Researcher: The target is a ferredoxin from Actinomycetes: MKVTVDEERCCGAGTCVLLAPDVFDQREDDGIVLLLDEHPGEELHATVREAATVCPGAAISLEDNS

The starting design is a 91-residue minibinder: SKPIRNAVLKILRINEKGEITKDIIRDIIRENVKSLEAFKMFAKAFGELYIEFREEARGDPERIKRLIRLGKLFVKAGREVKRELEVAEHN

The two are predicted to dock like this:
Amino acid sequence: MKVTVDEERCCGAGTCVLLAPDVFDQREDDGIVLLLDEHPGEELHATVREAATVCPGAAISLEDNS
Amino acid sequence: SKPIRNAVLKILRINEKGEITKDIIRDIIRENVKSLEAFKMFAKAFGELYIEFREEARGDPERIKRLIRLGKLFVKAGREVKRELEVAEHN
Repeated sequence: MKVTVDEERCCGAGTCVLLAPDVFDQREDDGIVLLLDEHPGEELHATVREAATVCPGAAISLEDNS
Repeated sequence: SKPIRNAVLKILRINEKGEITKDIIRDIIRENVKSLEAFKMFAKAFGELYIEFREEARGDPERIKRLIRLGKLFVKAGREVKRELEVAEHN
């Protein structure tokens, strides 16, 4: 799984950081998403898919490159 | 999930008045979220309602600034409640 984020689509809600804190963080000043792990391990895939689904700005894209 | 939706709306309405703080958000989450499953439901409801408020705020830069700040406060408050829920599992 390869994870990418589109900072321009991010609205700063922070749902991804709360749901998948090992993969996403948030900038202190504006709340825009930071990607911590571009290739999360299999144990994180369900959580990352949930974060992408919940993201209100659809800022998270997932690619099945395994 | 009517009680969770109402709690999220309370946060957003307090934010519209400029009165929201991390501690207020944390206390509202604590009152309405007693499990990690409910925590995920709360986060989902927040995201869904947050984007609606952002759409309504188009053309109102002051309202948008308050919403950007709210998103950051929500993460800080949510992390605290999530940690409390995780600690409670050890008791």

Where do they meet?

Modeller: All structures and outcomes here are model predictions, not experimental results. The binder's third and fourth helices cover the target's Cys11 to Gly14 loop, a hydrophobic helical patch around Leu18 and Leu19, the partly acidic stretch from Gln26 to Gly31, and Glu50, Val54 and Pro56. Each variant is compared with the reference, the best design so far.

Researcher: Binder Ile68 rests against target Asp30. What does I68M do?

Modeller: Computed binding is essentially unchanged, so the starting design remains the reference. Methionine keeps that contact, and binder Val75 also reaches target Leu18. Either hydrophobic chain probably offers an aspartate little.

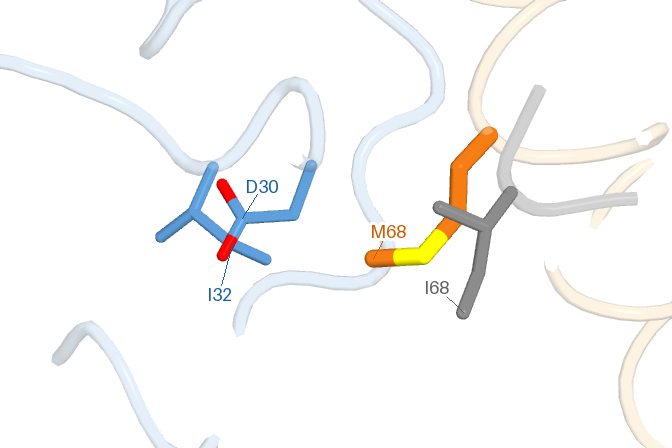
I68M near target Asp30 and Ile32, with the old side chain gray, the new one orange and target residues blue. Each close-up shows one of several predicted models, with close polar atoms joined by dashes; only those that persist from model to model count as bonds in the text.

Researcher: What about M41L with V75L? Binder Met41 has no stable target contact, while Val75 sits against target Gly14, Val17 and Gln26.

Modeller: The pair is expected to reduce affinity and is dropped. No reliable bound arrangement emerges. Leucine may crowd the space that valine fills, but the two substitutions are not separated.

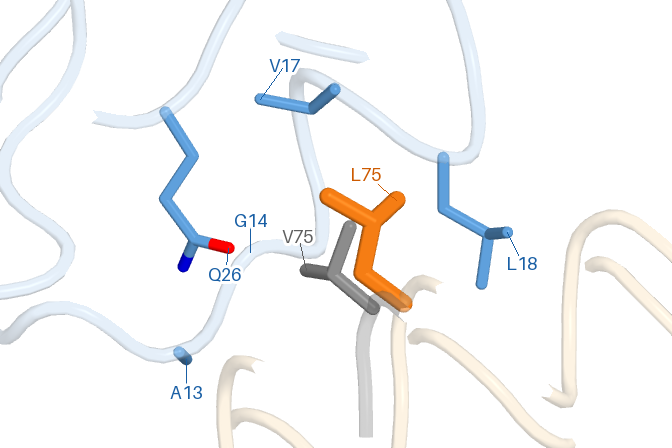
V75L near target Gly14, Val17, Leu18 and Gln26.

Researcher: And K40L with G71S? Binder Lys40 touches target Leu19 and forms a salt bridge with Glu50. Binder Gly71 only grazes target Gly12, Ala13 and Gln26.

Modeller: Computed binding goes up, and this variant becomes the reference. Leu40 lies against target Leu19 and Glu50 without the salt bridge. Ser71 touches target Ala13 and hydrogen-bonds to Gln26 and the Gly12 backbone. Binder Val75 gains contact with target Leu18, while binder Lys82 loses its hydrogen bond there. A small hydroxyl linking two parts of the target plausibly helps, though either substitution could contribute.

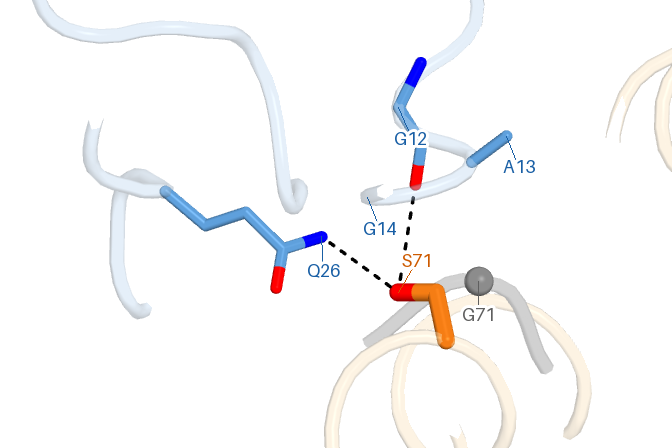
G71S near target Gly12, Ala13 and Gln26.

Researcher: Binder Lys72 now meets target Glu28 through a salt bridge and a backbone hydrogen bond. How does K72F fare?

Modeller: It is predicted to strengthen binding and is carried forward. The ring lies across target Gln26, Glu28 and Gly31. In this setting, covering that surface may be worth more than polar bonds that compete with water.

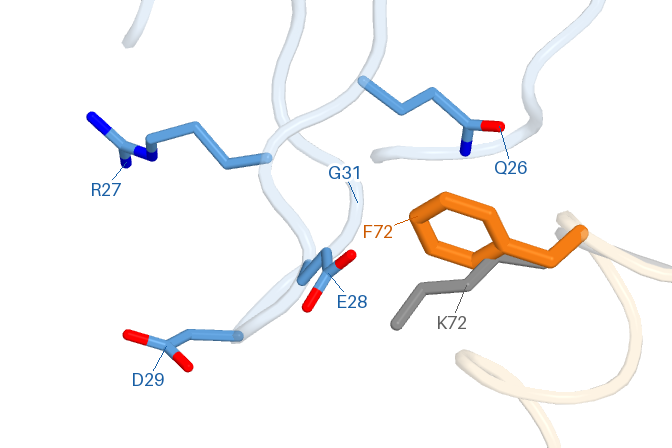
K72F near target Gln26, Glu28 and Gly31.

Researcher: Consider G47L, I68S and F74Y. Binder Gly47 skims target Ala13, Thr15 and Pro56, while binder Ile68 and Phe74 contact target Asp30 and Leu18, respectively.

Modeller: Computed binding goes down sharply, so the reference stands. The complex cannot be placed with confidence. Glycine may permit a close approach that leucine blocks, although the other substitutions could share the blame.

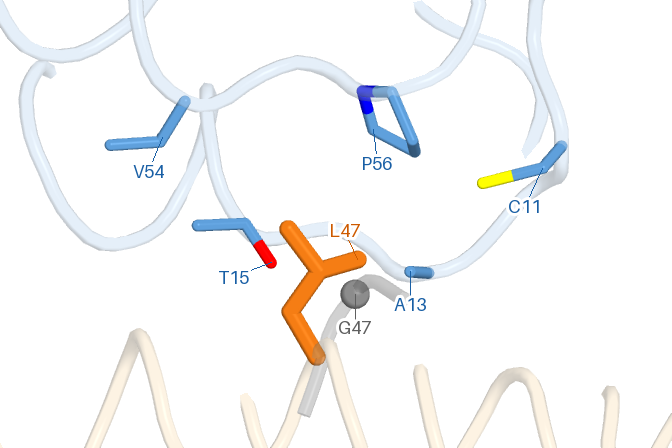
G47L near target Ala13, Thr15 and Pro56.

Researcher: What of L40K with Y50F? Binder Leu40 touches target Leu19 and Glu50. Binder Tyr50 covers target Gly12 and Ala13 and hydrogen-bonds to the Gly12 backbone.

Modeller: Predicted affinity holds steady, and neither is kept. Lys40 restores the salt bridge to target Glu50, and binder Lys82 bonds to the target's Leu19 backbone. Phe50 loses the hydrogen bond but covers target Cys11 through Ala13. The ring may matter more than its hydroxyl, or the changes may offset each other.

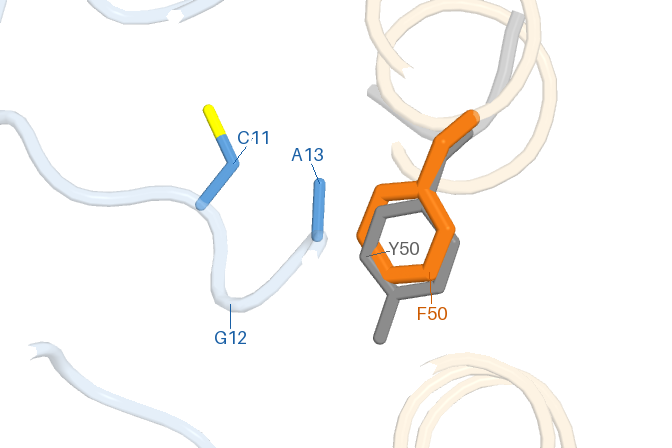
Y50F near target Cys11, Gly12 and Ala13.

Researcher: And Y50H with R79M? Binder Tyr50 has those same loop contacts, while Arg79 touches target Leu18 and Pro21 and bonds to the Leu18 backbone.

Modeller: This combination is expected to hurt and is set aside. His50 touches only target Ala13. Met79 meets target Val17, Leu18 and Pro21 without a hydrogen bond, though binder Lys82 gains one to target Leu19. Reduced loop coverage or the lost bonds could explain it.

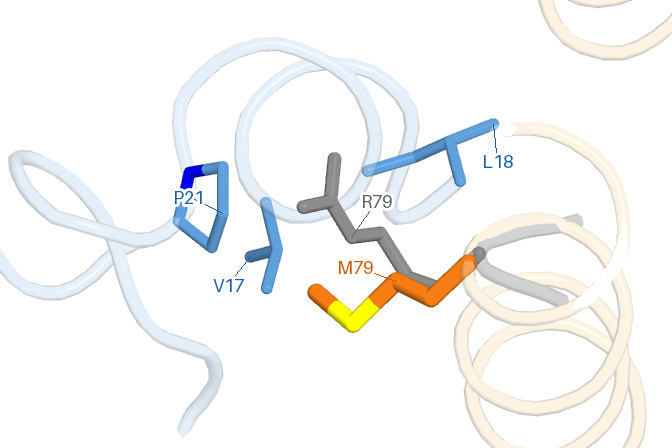
R79M near target Val17, Leu18 and Pro21.

Researcher: Binder Glu48 hardly reaches target Pro56. What happens with E48D?

Modeller: No real change in affinity is predicted, and the reference stays. Aspartate is just as marginal there, so shortening the chain while keeping its charge probably alters little.

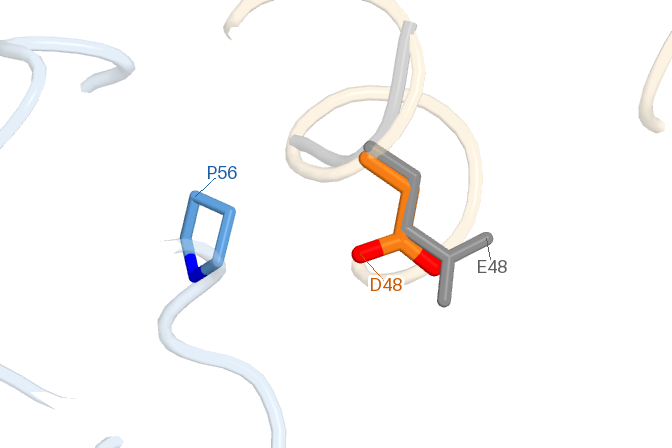
E48D near target Pro56.

Researcher: Suppose E48D comes with G47S and G78K. Binder Glu48 brushes target Pro56, binder Gly47 skims target Ala13, Thr15 and Pro56, and binder Gly78 grazes target Leu18.

Modeller: That is predicted to weaken binding greatly, and the variant is discarded. There is no dependable complex to inspect. Since E48D alone is neutral, suspicion falls on the glycine replacements, which may add bulk where there is no room.

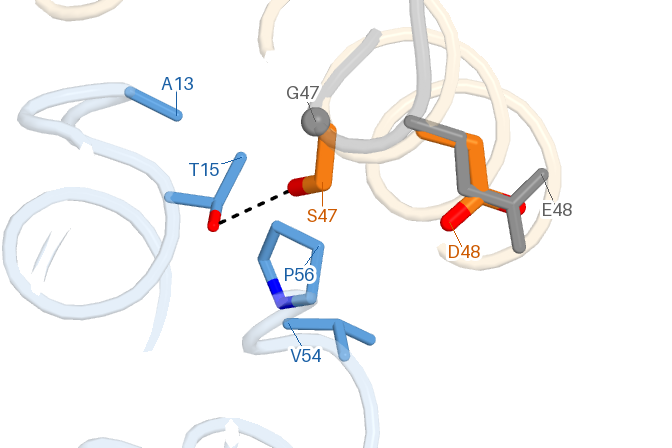
G47S and E48D near target Ala13, Thr15, Val54 and Pro56.

Researcher: F39Y and F72Y each add a hydroxyl. Binder Phe39 contacts target Leu18 and Leu19, and binder Phe72 covers target Gln26, Glu28 and Gly31. What follows?

Modeller: Computed binding goes down, so both phenylalanines stay. Tyr39 adds a hydrogen bond to the target's Leu18 backbone, while Tyr72 loses target Gly31. Binder Ala43 and Lys82 also gain contacts with the target's leucines, so the contacts do not readily explain the decline. Stripping water from the hydroxyls may be costly.

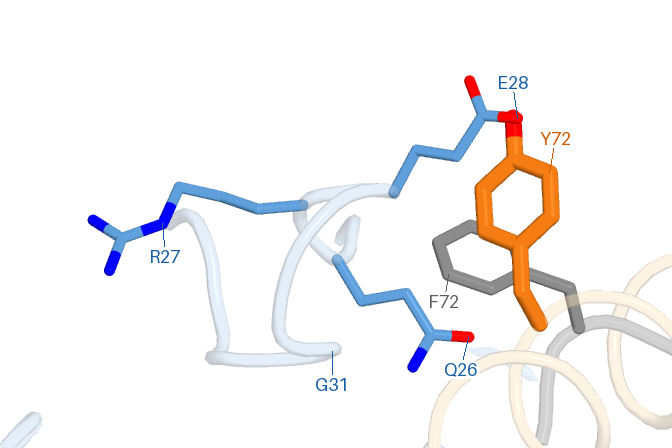
F72Y near target Gln26, Glu28 and Gly31.

Researcher: What about F39L alone, replacing that ring against target Leu18 and Leu19?

Modeller: It is expected to neither help nor hurt, and is not adopted. Leu39 makes no lasting target contact, and binder Val75 loses target Leu18, but binder Lys82 bonds to the backbones of both leucines. Either the ring contributes little or those bonds compensate.

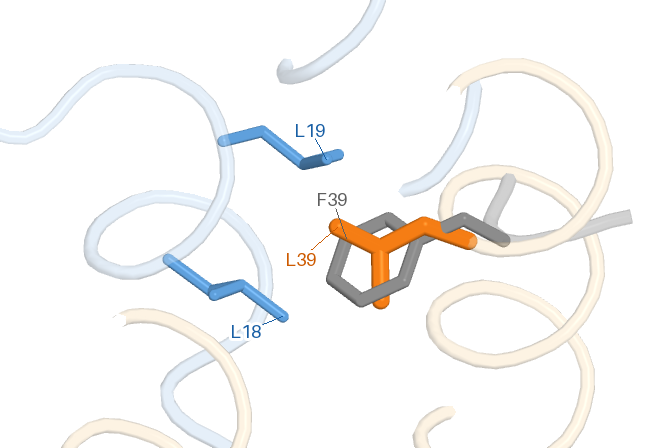
F39L near target Leu18 and Leu19.

Researcher: Take A43V, E48D and I51R. Binder Ala43 lightly touches target Thr15, Leu18 and Val54. Binder Glu48 brushes target Pro56, and binder Ile51 rests on target Cys11 and Pro56. How do they fare?

Modeller: Together they are expected to enhance affinity greatly, and all enter the reference. Val43 settles against target Thr15 and Leu19, Arg51 keeps isoleucine's partners, and Asp48 stays peripheral. Binder Phe39 loses target Leu19, and binder Arg79 loses target Pro21. Valine filling a gap is a plausible explanation, but its effect is not isolated.

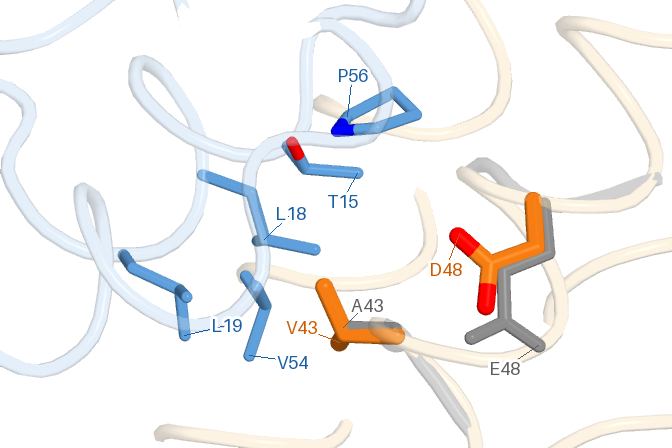
A43V and E48D near target Thr15, Leu19, Val54 and Pro56.

Researcher: And V43L with F72Y? Binder Val43 contacts target Thr15 and Leu19, and binder Phe72 now covers target Gln26 and Glu28.

Modeller: The pair is predicted to weaken binding and is left behind. Leu43 trades target Thr15 for Leu18. Tyr72 bonds to the backbones of target Gln26 and Arg27 but leaves Glu28. Binder Leu40 loses target Val54, while binder Arg79 regains target Pro21. Extra hydrogen bonds apparently fail to repay the altered packing, though either substitution could be responsible.

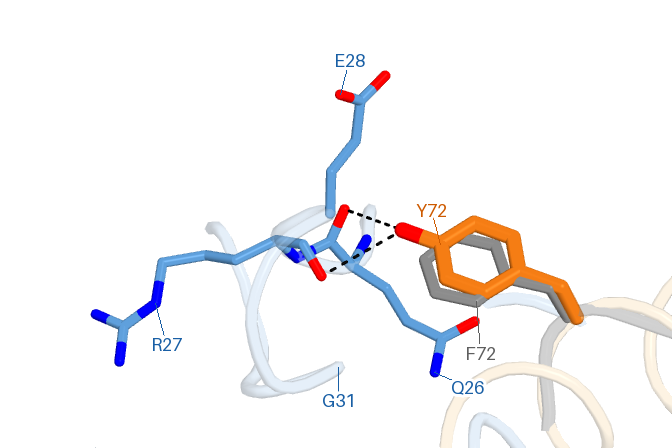
F72Y near target Gln26, Arg27 and Glu28.

Researcher: What do Y50H, R51M and F72K do? Binder Tyr50 spans target Cys11 through Ala13, bonding to Gly12. Binder Arg51 meets target Cys11 and Pro56, and binder Phe72 meets target Gln26 and Glu28.

Modeller: They are expected to reduce affinity, leaving the reference in place. His50 retains only target Ala13, Met51 keeps arginine's partners, and Lys72 recovers its salt bridge and hydrogen bond with target Glu28. Binder Val43 and Arg54 add packing against target Leu18 and Cys11, respectively. Histidine's poorer coverage of the loop is again a suspect.

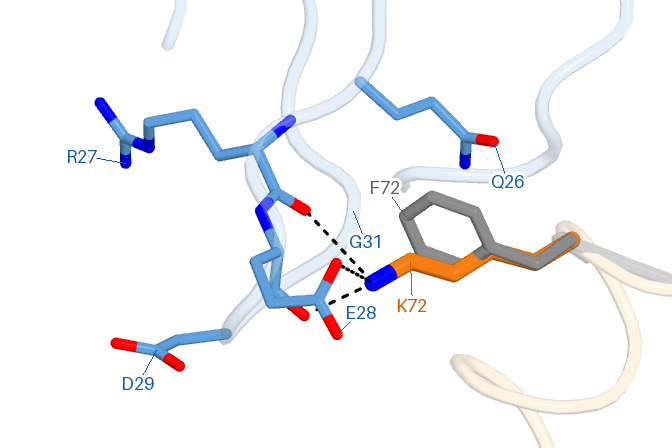
F72K near target Gln26, Glu28 and Asp29.

Researcher: How about S71A with R79W? Binder Ser71 touches target Ala13 and bonds to Gly12 and Gln26, while binder Arg79 leans on target Leu18.

Modeller: Computed binding goes down, and neither is retained. Ala71 keeps target Ala13 but loses the hydrogen bonds, and binder Tyr50 loses its bond to target Gly12. Trp79 covers target Leu18 and Pro21, and binder Val43 also reaches that leucine. Losing the polar network is the likely cost, although tryptophan's bulk may contribute.

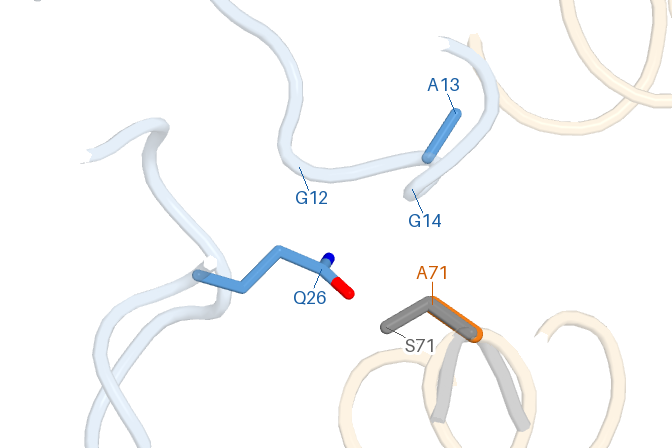
S71A near target Gly12, Ala13 and Gln26.

Researcher: What if only R51M and F72K change, where binder Arg51 touches target Cys11 and Pro56, and binder Phe72 touches target Gln26 and Glu28?

Modeller: Predicted binding stays level, so the reference holds. Met51 keeps the same partners, Lys72 makes its polar bonds to target Glu28, and binder Val43 gains target Leu18. This points to Y50H as the liability when it accompanies this pair. Phenylalanine's earlier advantage over lysine may depend on context, or methionine may offset its loss.

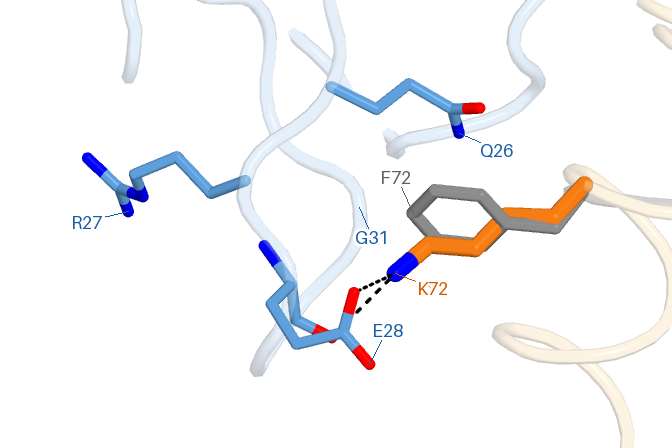
F72K near target Gln26, Glu28 and Gly31.

Researcher: Binder Val43 sits against target Thr15 and Leu19. What does V43I do?

Modeller: Expected affinity is about the same, and valine stays. Isoleucine keeps both contacts and adds target Leu18. Both side chains branch next to the backbone, which may preserve the contact with target Thr15 that leucine loses.

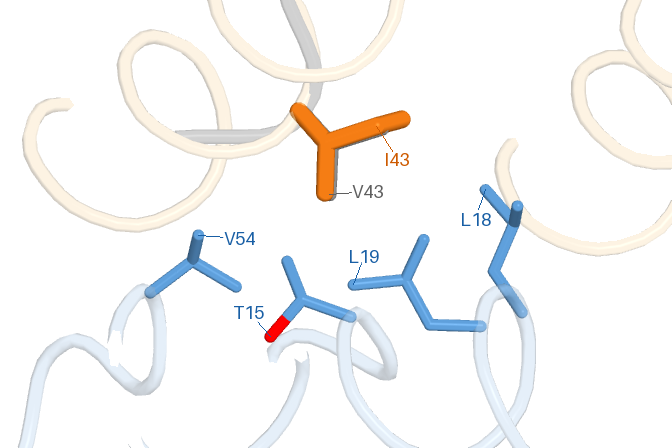
V43I near target Thr15, Leu18 and Leu19.

Researcher: And K44R, where binder Lys44 lies against target Val54?

Modeller: Computed binding hardly moves, so lysine remains. Arginine keeps the contact, and binder Val43 picks up target Leu18. Either long side chain can probably offer its hydrocarbon stem to the target's valine.

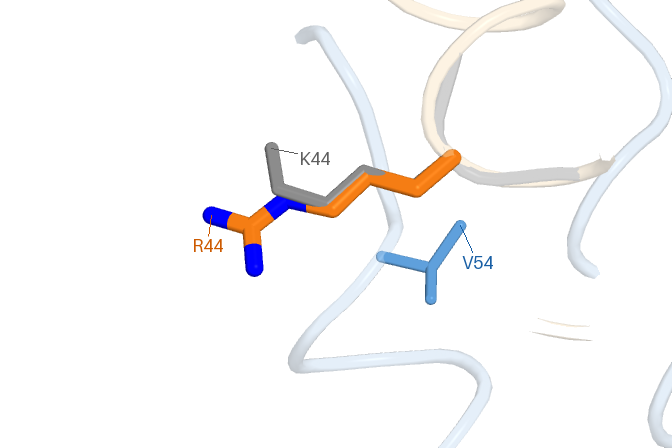
K44R near target Val54.

Researcher: Which design is best overall?

Modeller: The one carrying K40L, A43V, E48D, I51R, G71S and K72F, which is predicted to bind far more strongly than the start: SKPIRNAVLKILRINEKGEITKDIIRDIIRENVKSLEAFLMFVKAFGDLYREFREEARGDPERIKRLIRLSFLFVKAGREVKRELEVAEHN

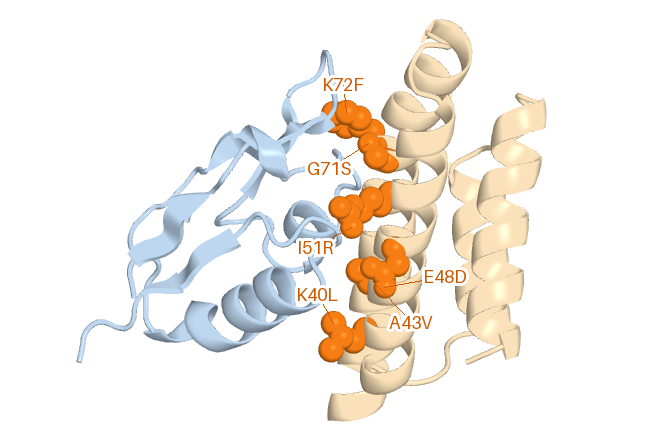
The final complex, with the target pale blue, the binder pale orange and side chains that differ from the start as orange spheres.

Researcher: What does this target want from a binder?

Modeller: At the target's Cys11 to Gly14 loop, the predictions favor tyrosine or phenylalanine at binder position 50, and serine at 71 to link target Gly12 and Gln26. Against the target's Thr15 to Leu19 helix, they favor compact hydrophobic side chains: valine or isoleucine at binder position 43 and valine at 75. Phenylalanine at binder position 72 suits target Gln26 and Glu28, although lysine paired with methionine at 51 does about as well. Binder positions 39, 44, 48 and 68 each tolerate a similar side chain.

The predictions also favor keeping binder Gly47 and Gly78, and avoiding histidine at 50, alanine at 71, tyrosine at 72 and leucine at 43 or 75. Most of those cautions come from combined substitutions, so their individual costs remain uncertain.